Designing a minibinder against a Chloroflexota N-acetyltransferase

The target is an N-acetyltransferase from Chloroflexota.

Target sequence: MANKPLTLRPYTPADQPACLAIFESNTPKYFHPTERLDFEQFLEKLPCPFFVVEMQEQIVGCGGYGTKPEGIIVLVWGMVHRNLHRQGIGTFLLQERIKIILQKTLATRVIVHTSQHSQDFFIRFGFRQTDFKPNYYAPGLHCVEMELALHSE

Starting binder sequence: MSEEEKLEKQVEFVEELLEKVDRLAERFAEVAIRRVKSGELTVEEALDLYRASKEEVIEEAVELFRAFEGSGGDSSIDELWDKYLRKRRD

Here is the predicted structure of the unmutated complex.
Amino acid sequence: MANKPLTLRPYTPADQPACLAIFESNTPKYFHPTERLDFEQFLEKLPCPFFVVEMQEQIVGCGGYGTKPEGIIVLVWGMVHRNLHRQGIGTFLLQERIKIILQKTLATRVIVHTSQHSQDFFIRFGFRQTDFKPNYYAPGLHCVEMELALHSE
Amino acid sequence: MSEEEKLEKQVEFVEELLEKVDRLAERFAEVAIRRVKSGELTVEEALDLYRASKEEVIEEAVELFRAFEGSGGDSSIDELWDKYLRKRRD
């Protein structure tokens, strides 16, 4: 649980420097530096809903979601500043994204592609592993595909 | 590849794509009705979500067709979708 109030709001282009700083704080363990260009291009195009988490008027995390043609939601670019991990911010970001997905879509499944380092976090929220691709992002940085069912039936 | 063969591939791709969109719209209707019956959504909320969800899927289908054209017509829906997923991690 976070010790201070958190809010989620839509990303704006003015937030880009803070989001890139958060990205860099999570390299190389959670994201590889070569992924920076992909994240920059994502933020410039902004192809899907994307949000920032604020704590005491500072941006401490970000993340969004996108849609696949088969009605599946994919979580995208979710991260919390490295120095602020394990303070409930990641939980807040995930739970708020799921809440919005339920409010804004009729999706039945949520998929995430993440590193092996974040796998246990998602397991705690009911995601289960569906695939594993060794060294997918970089040597020693694996892709774990995980899925959450939203409506049980 | 001849122009006739290129057109045939485009038609096959669009036919498969539209079939997926149609099946998905049916799934959206099923979910919307279930959530109304459970009390999670009002009828008005369900209709709004149905419309919004269909609009989003149609937009994604158009982007997939554009990617198909950019590949020279040699990529399947699944191949294009896998490429899309490689750039959208969490």

All structures and binding effects here are model predictions, and experiments might show something different.

Round 1 mutates binder Leu49 to Tyr in helix 2, and Arg89 to Gln and Asp90 to Asn in the C-terminal tail. The starting design has no reliable placement on the target, so the old residues have no contacts to assign. With these mutations in place, the target is predicted to be engaged less well. The variant cannot be placed reliably either, and the starting design remains the current lead.

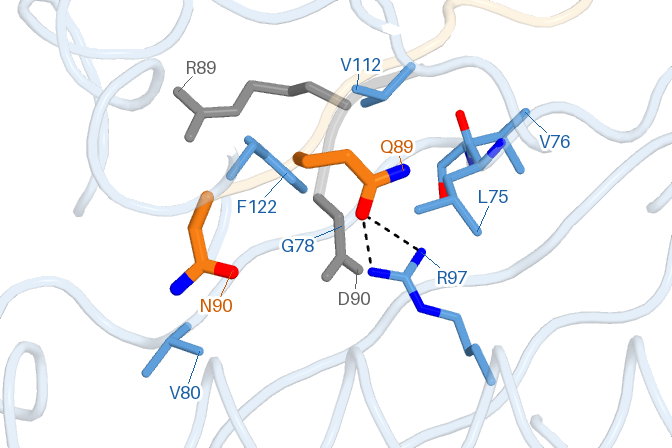
Asp90 to Asn and Arg89 to Gln, with old side chains gray, new ones orange, and target residues including Val76, Arg97 and Val112 blue. Only one of the repeated predictions is pictured each time, with dashes for its possible hydrogen bonds; the discussion ignores those that don't recur across predictions.

Round 2 changes binder Leu49 to Pro, Tyr84 to His in helix 3 and Arg86 to Tyr in the tail, again with no known contacts beforehand. On this prediction, the set would make binding weaker. No dependable pose emerges. Proline may disrupt helix 2, but its effect cannot be separated from the others.

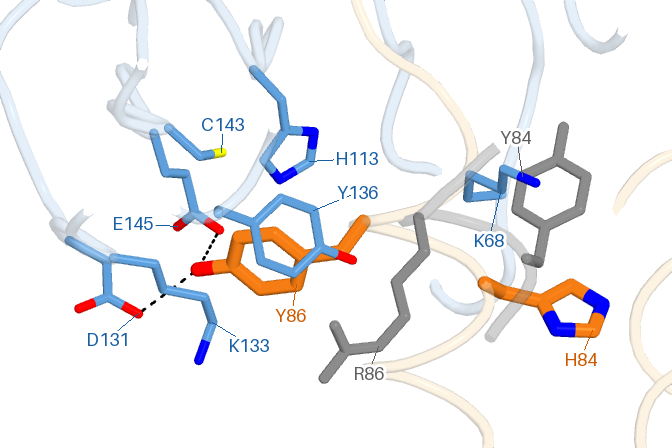
Arg86 to Tyr and Tyr84 to His, shown with target Lys68, His113 and Tyr136.

Round 3 takes the same unplaced binder and mutates Glu4 to Leu and Val31 to Ala in helix 1, along with Arg89 to Lys. It seems from the model that this combination is unfavorable to binding. The placement stays uncertain, so contacts offer no explanation.

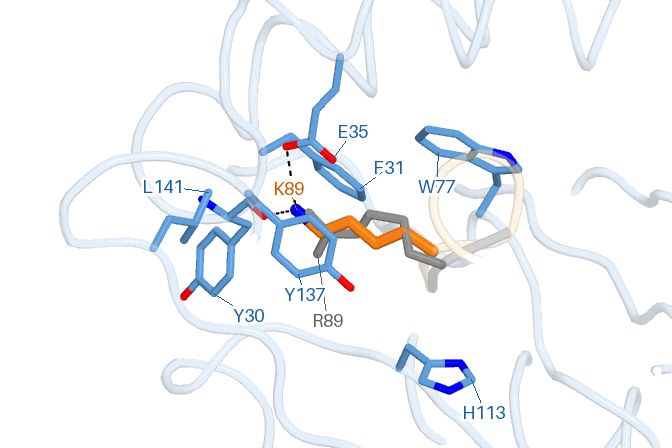
Arg89 to Lys, shown with target Phe31, Glu35 and Trp77.

Round 4 mutates binder Lys20 to Arg and Ser38 to Arg in helix 1, plus Arg86 to Glu, none of which has a defined partner yet. When these go into the binder, predicted affinity rises, and the variant becomes the current lead. It now has a credible pose, in which Arg20 forms a salt bridge with target Glu70. Arg38 only grazes target His151 and Ser152, as Glu86 does target Tyr136. Arginine's broad charged group may help fix helix 1 against the acidic loop residue, though no mutation is tested alone.

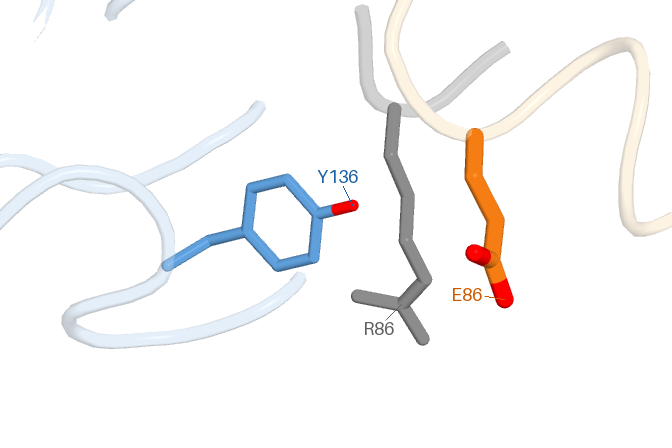
Arg86 to Glu, shown with target Tyr136.

Round 5 changes binder Ala32 to Arg and Arg38 to Lys, both in helix 1. Ala32 rests against target Leu106, while Arg38 lightly brushes target His151 and Ser152. The modelled complex is likely looser than with the current lead. The binder loses its defined pose, perhaps because a long, charged side chain fits badly where alanine meets leucine.

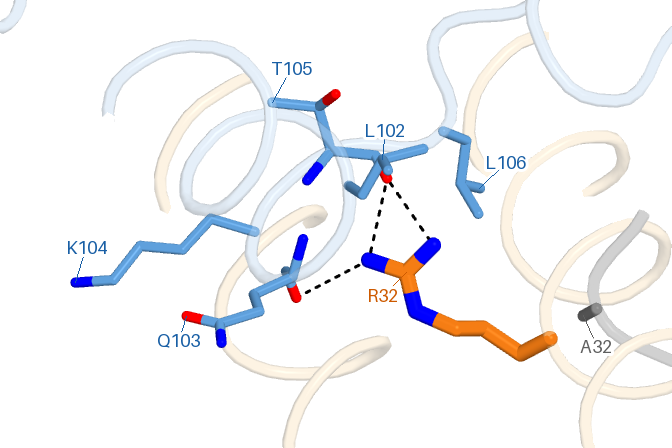
Ala32 to Arg, shown with the target stretch from Leu102 to Leu106.

Round 6 mutates binder Glu60 to Asp in helix 2 and Asp90 to Arg. Glu60 lies against target Thr67. Asp90 has a salt bridge to target Arg97, touches target Leu75, Val76 and Val112, and makes hydrogen bonds nearby. Predicted binding after these mutations is improved, and both are carried forward. Asp60 touches target Pro69. Arg90 finds different partners on the target, pairing with Glu35, lying against Phe31, Trp77 and Tyr137, and hydrogen bonding to the backbone of Tyr30 and Trp77. An acid among aromatic rings is a natural setting for arginine, which may account for the gain.

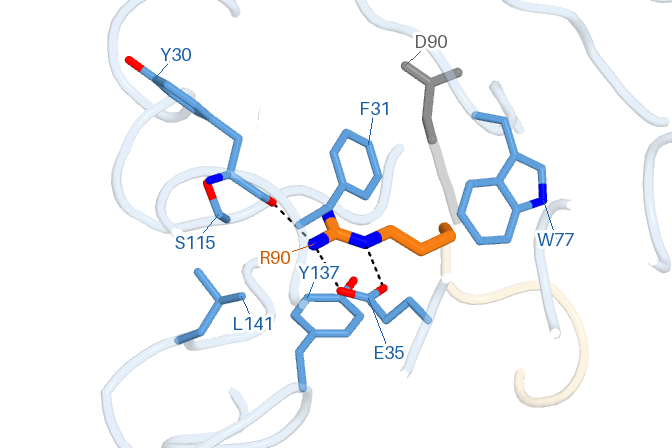
Asp90 to Arg, shown with target Tyr30, Phe31, Glu35, Trp77 and Tyr137.

Round 7 changes binder Ser53 to Ile in helix 2 and Arg90 to Lys. Ser53 just reaches target Thr105 and Leu106, and Arg90 occupies the aromatic site by target Glu35. With this pair in place, the target is predicted to be engaged far less well than by the current lead. No reliable pose remains. Isoleucine may crowd the target loop, or lysine may lack the flat, hydrogen-bonding end that the aromatic site seems to suit.

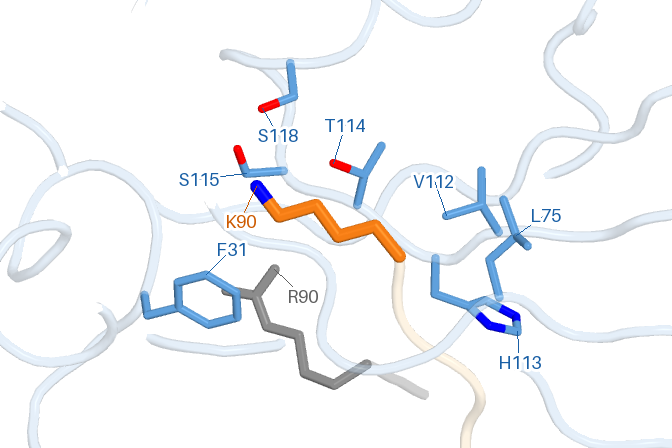
Arg90 to Lys, overlaid on the earlier pose with target Phe31, Leu75 and His113.

Round 8 mutates binder Arg38 to Pro and Arg90 to Ile. Arg38 skims target Ser152, and Arg90 holds its salt bridge to target Glu35. On this prediction, the mutations would weaken binding. Pro38 makes no lasting contact, and Ile90 only brushes target Leu75, Val76, Trp77 and His113. Losing the charge pair and aromatic packing is a plausible cause, although proline could also disturb the end of helix 1.

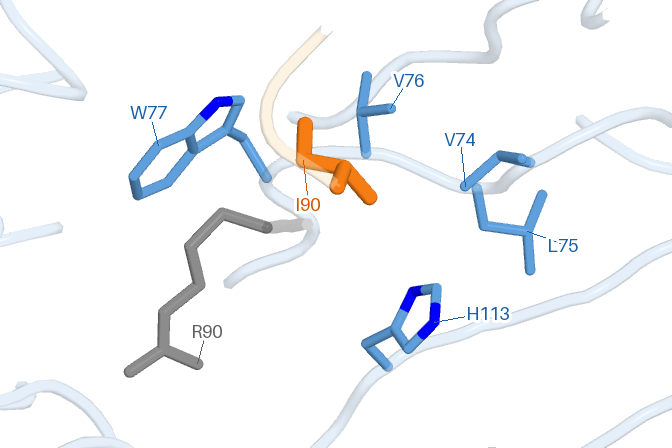
Arg90 to Ile, shown with target Leu75, Val76, Trp77 and His113.

Round 9 changes binder Arg27 to Glu in helix 1 and Glu86 to Asp. Arg27 leans on target Thr108, and Glu86 is at the fringe of target Tyr136. In the model, the pair seems favorable to binding, and it joins the current lead. Glu27 keeps the packing and adds a hydrogen bond to target Thr108, while Asp86 remains marginal. A carboxylate is a good acceptor for a threonine hydroxyl, so position 27 is the likelier contributor.

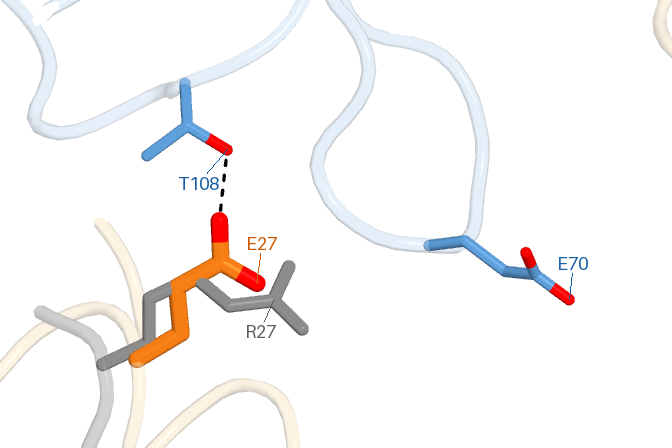
Arg27 to Glu, shown with target Glu70 and Thr108.

Round 10 mutates binder Glu27 to Arg, Arg89 to Met and Arg90 to Met. Glu27 bonds to target Thr108, Arg89 lies against target His113, Lys133 and Tyr136, and Arg90 fills the aromatic site. When these go into the binder, predicted affinity falls sharply. The pose shifts, with Met89 on target Leu75 and Val76 and Met90 on target Gly78. Arg27 still touches target Thr108 but makes no hydrogen bond. Binder Arg88 moves in beside target Tyr30 and Phe31, apparently without making up for the lost polar contacts.

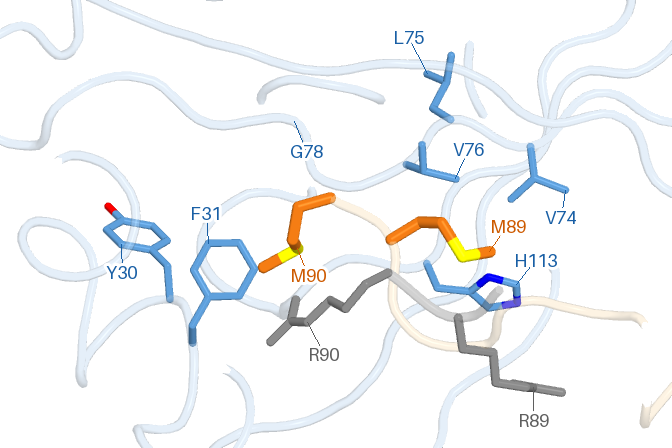
Arg90 to Met and Arg89 to Met, shown with target Phe31, Leu75, Val76 and Gly78.

Round 11 changes binder Arg34 to Val, Leu49 to Glu and Arg88 to Lys. Arg34, in helix 1, pairs with target Glu153 and bonds to the backbone of target His151. Leu49 sits against target Lys104 and Leu106, while Arg88 in the tail has only glancing contacts. The modelled complex is likely much looser than with the current lead. The binder can no longer be placed with confidence. Removing a salt bridge and putting a charge beside a leucine could both contribute.

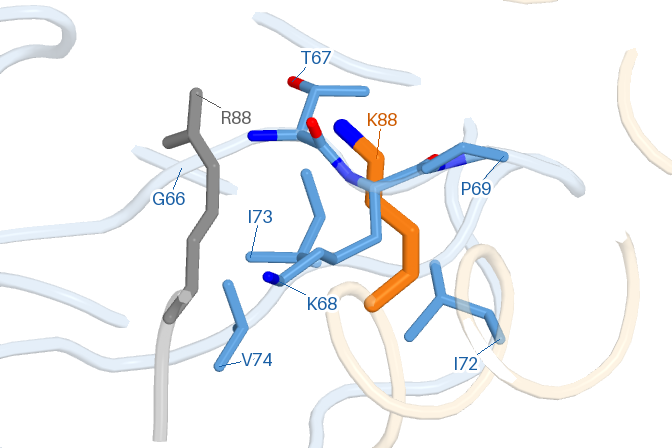
Arg88 to Lys, overlaid on the earlier pose with target Gly66, Lys68 and Val74.

Round 12 mutates binder Leu24 to Ala in helix 1, Asp60 to Glu and Asp86 to Gly. Leu24 presses on target Glu70, Asp60 touches target Pro69, and Asp86 hardly reaches target Tyr136. Predicted binding after these mutations is greatly improved, and all three are kept. Ala24 still meets target Glu70, Glu60 returns to target Thr67, and Gly86 has no steady partner. Binder Leu17 and Arg20 gain packing against target Pro69, while binder Trp81 loses it. The smaller alanine may let helix 1 settle closer to this loop, and glycine may free the tail, but neither effect is isolated.

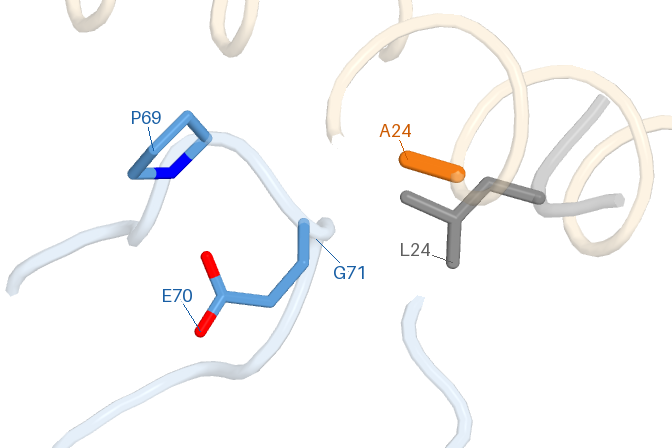
Leu24 to Ala, shown with target Pro69, Glu70 and Gly71.

Round 13 changes binder Leu49 to Ile and Trp81 to Leu. Leu49 contacts target Lys104 and Leu106, and Trp81, in helix 3, covers target strand residues Gly66, Thr67, Lys68 and Val74. With these mutations in place, the target is expected to be engaged less well. Ile49 touches target Thr105 and Leu106, while Leu81 reaches only target Lys68 and Pro69. Leucine probably cannot cover the strand surface as a broad ring does.

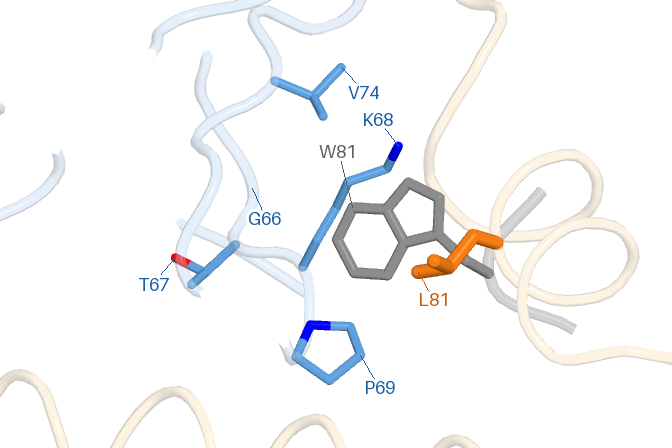
Trp81 to Leu, shown with target Gly66, Thr67, Lys68, Pro69 and Val74.

Round 14 mutates binder Arg20 to Glu, Phe28 to Lys and Arg89 to Leu. Arg20 pairs with target Glu70, Phe28 in helix 1 rests on target Gly71 and Leu106, and Arg89 lies against target His113 and Tyr136. On this prediction, the set would make binding far weaker. Glu20 now faces the like charge of target Glu70. Lys28 bonds to the backbone of target Gly71 but brings a charge next to target Leu106, and Leu89 moves to target Val76. Turning a salt bridge into repulsion is probably part of the cost.

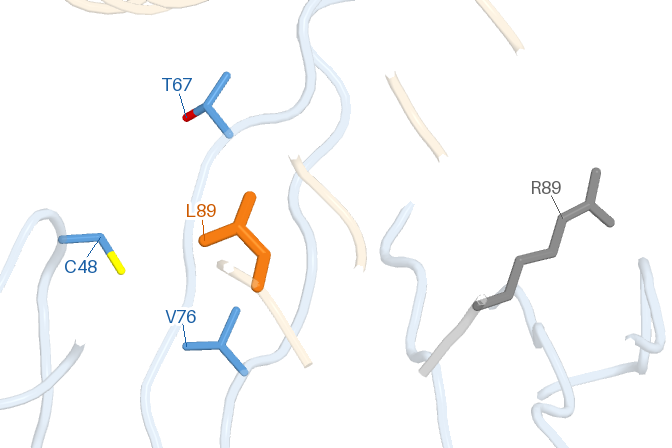
Arg89 to Leu, shown with target Cys48, Thr67 and Val76.

Round 15 changes binder Arg35 to Val in helix 1 and Leu85 to Met in helix 3. Arg35 touches target His151 and bonds to the backbone of target Leu102, while the backbone of Leu85 bonds to target Trp77. The pair seems favorable to binding in the model and enters the current lead. Val35 retains the contact with target His151. Met85 keeps the backbone bond and also packs against target Pro47 and Cys48, suggesting that its longer, flexible side chain reaches a nonpolar patch that leucine misses.

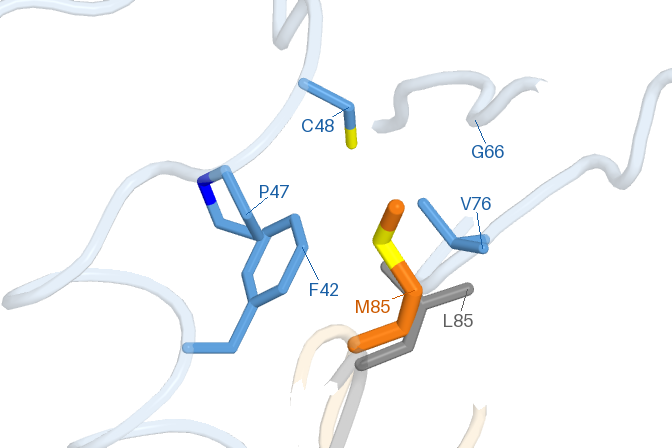
Leu85 to Met, shown with target Phe42, Pro47 and Cys48.

Round 16 mutates binder Glu56 to Ile in helix 2, Trp81 to Phe and Lys87 to Arg in the tail. Glu56 hydrogen bonds to target Thr67, Trp81 to that residue's backbone, and Lys87 to target His113. When these go into the binder, predicted affinity roughly holds, and the current lead is retained. Those hydrogen bonds disappear, but Ile56 still touches target Thr67, and Phe81 covers target Thr67, Lys68 and Val74. Arg87 makes only faint contacts. Packing may matter more here than the bonds, or new contacts from binder Arg88 and Arg89 may compensate.

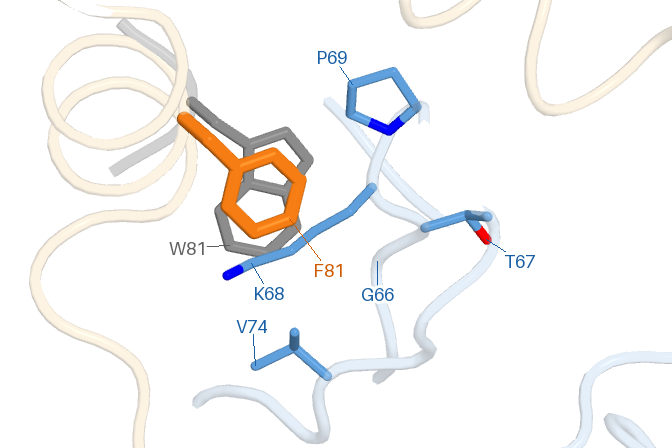
Trp81 to Phe, shown with target Gly66, Thr67, Lys68, Pro69 and Val74.

The best design comes from round 15. It has a confidently modelled interface and is predicted to bind far better than the start. It carries Lys20 to Arg, Leu24 to Ala, Arg27 to Glu, Arg35 to Val, Ser38 to Arg, Leu85 to Met, Arg86 to Gly and Asp90 to Arg, with position 60 back at its original Glu.

Final binder sequence: MSEEEKLEKQVEFVEELLERVDRAAEEFAEVAIRVVKRGELTVEEALDLYRASKEEVIEEAVELFRAFEGSGGDSSIDELWDKYMGKRRR

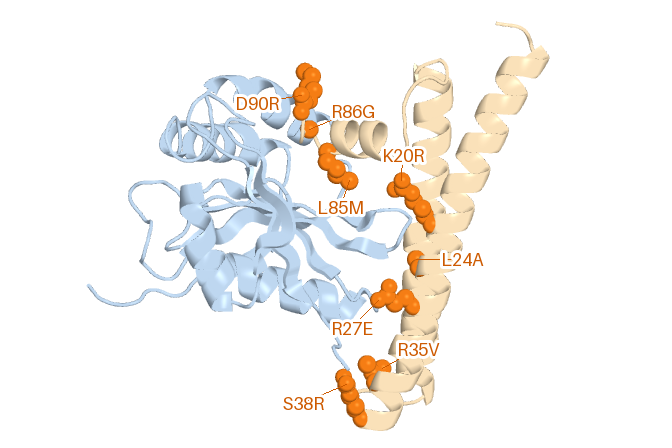
The whole final complex, with the target pale blue, the binder pale orange and side chains that differ from the start as orange spheres.

The predictions favor a binder that grips the target's Pro69 and Glu70 loop and the surface around its Leu106, although each preference is inferred from mutations made in groups. On helix 1, they favor Arg20 opposite target Glu70, a small residue at 24, an acceptor such as Glu27 for target Thr108, and Arg34 and Arg38 by the target's acidic C-terminus. Target Leu106 is best met by nonpolar side chains at binder positions 28, 31 and 49, with small ones at 32 and 53. On helix 3, they favor an aromatic ring at 81 over the target strands and Met85 against target Pro47 and Cys48.

In the binder's tail, arginine is preferred at 90, since every variant that replaces it fares worse, but it is not among the final design's confident contacts and its exact role is uncertain. The predictions argue against an acid facing target Glu70, charged side chains beside target Leu106, a smaller aliphatic residue at binder position 81, and proline within the binder's helices.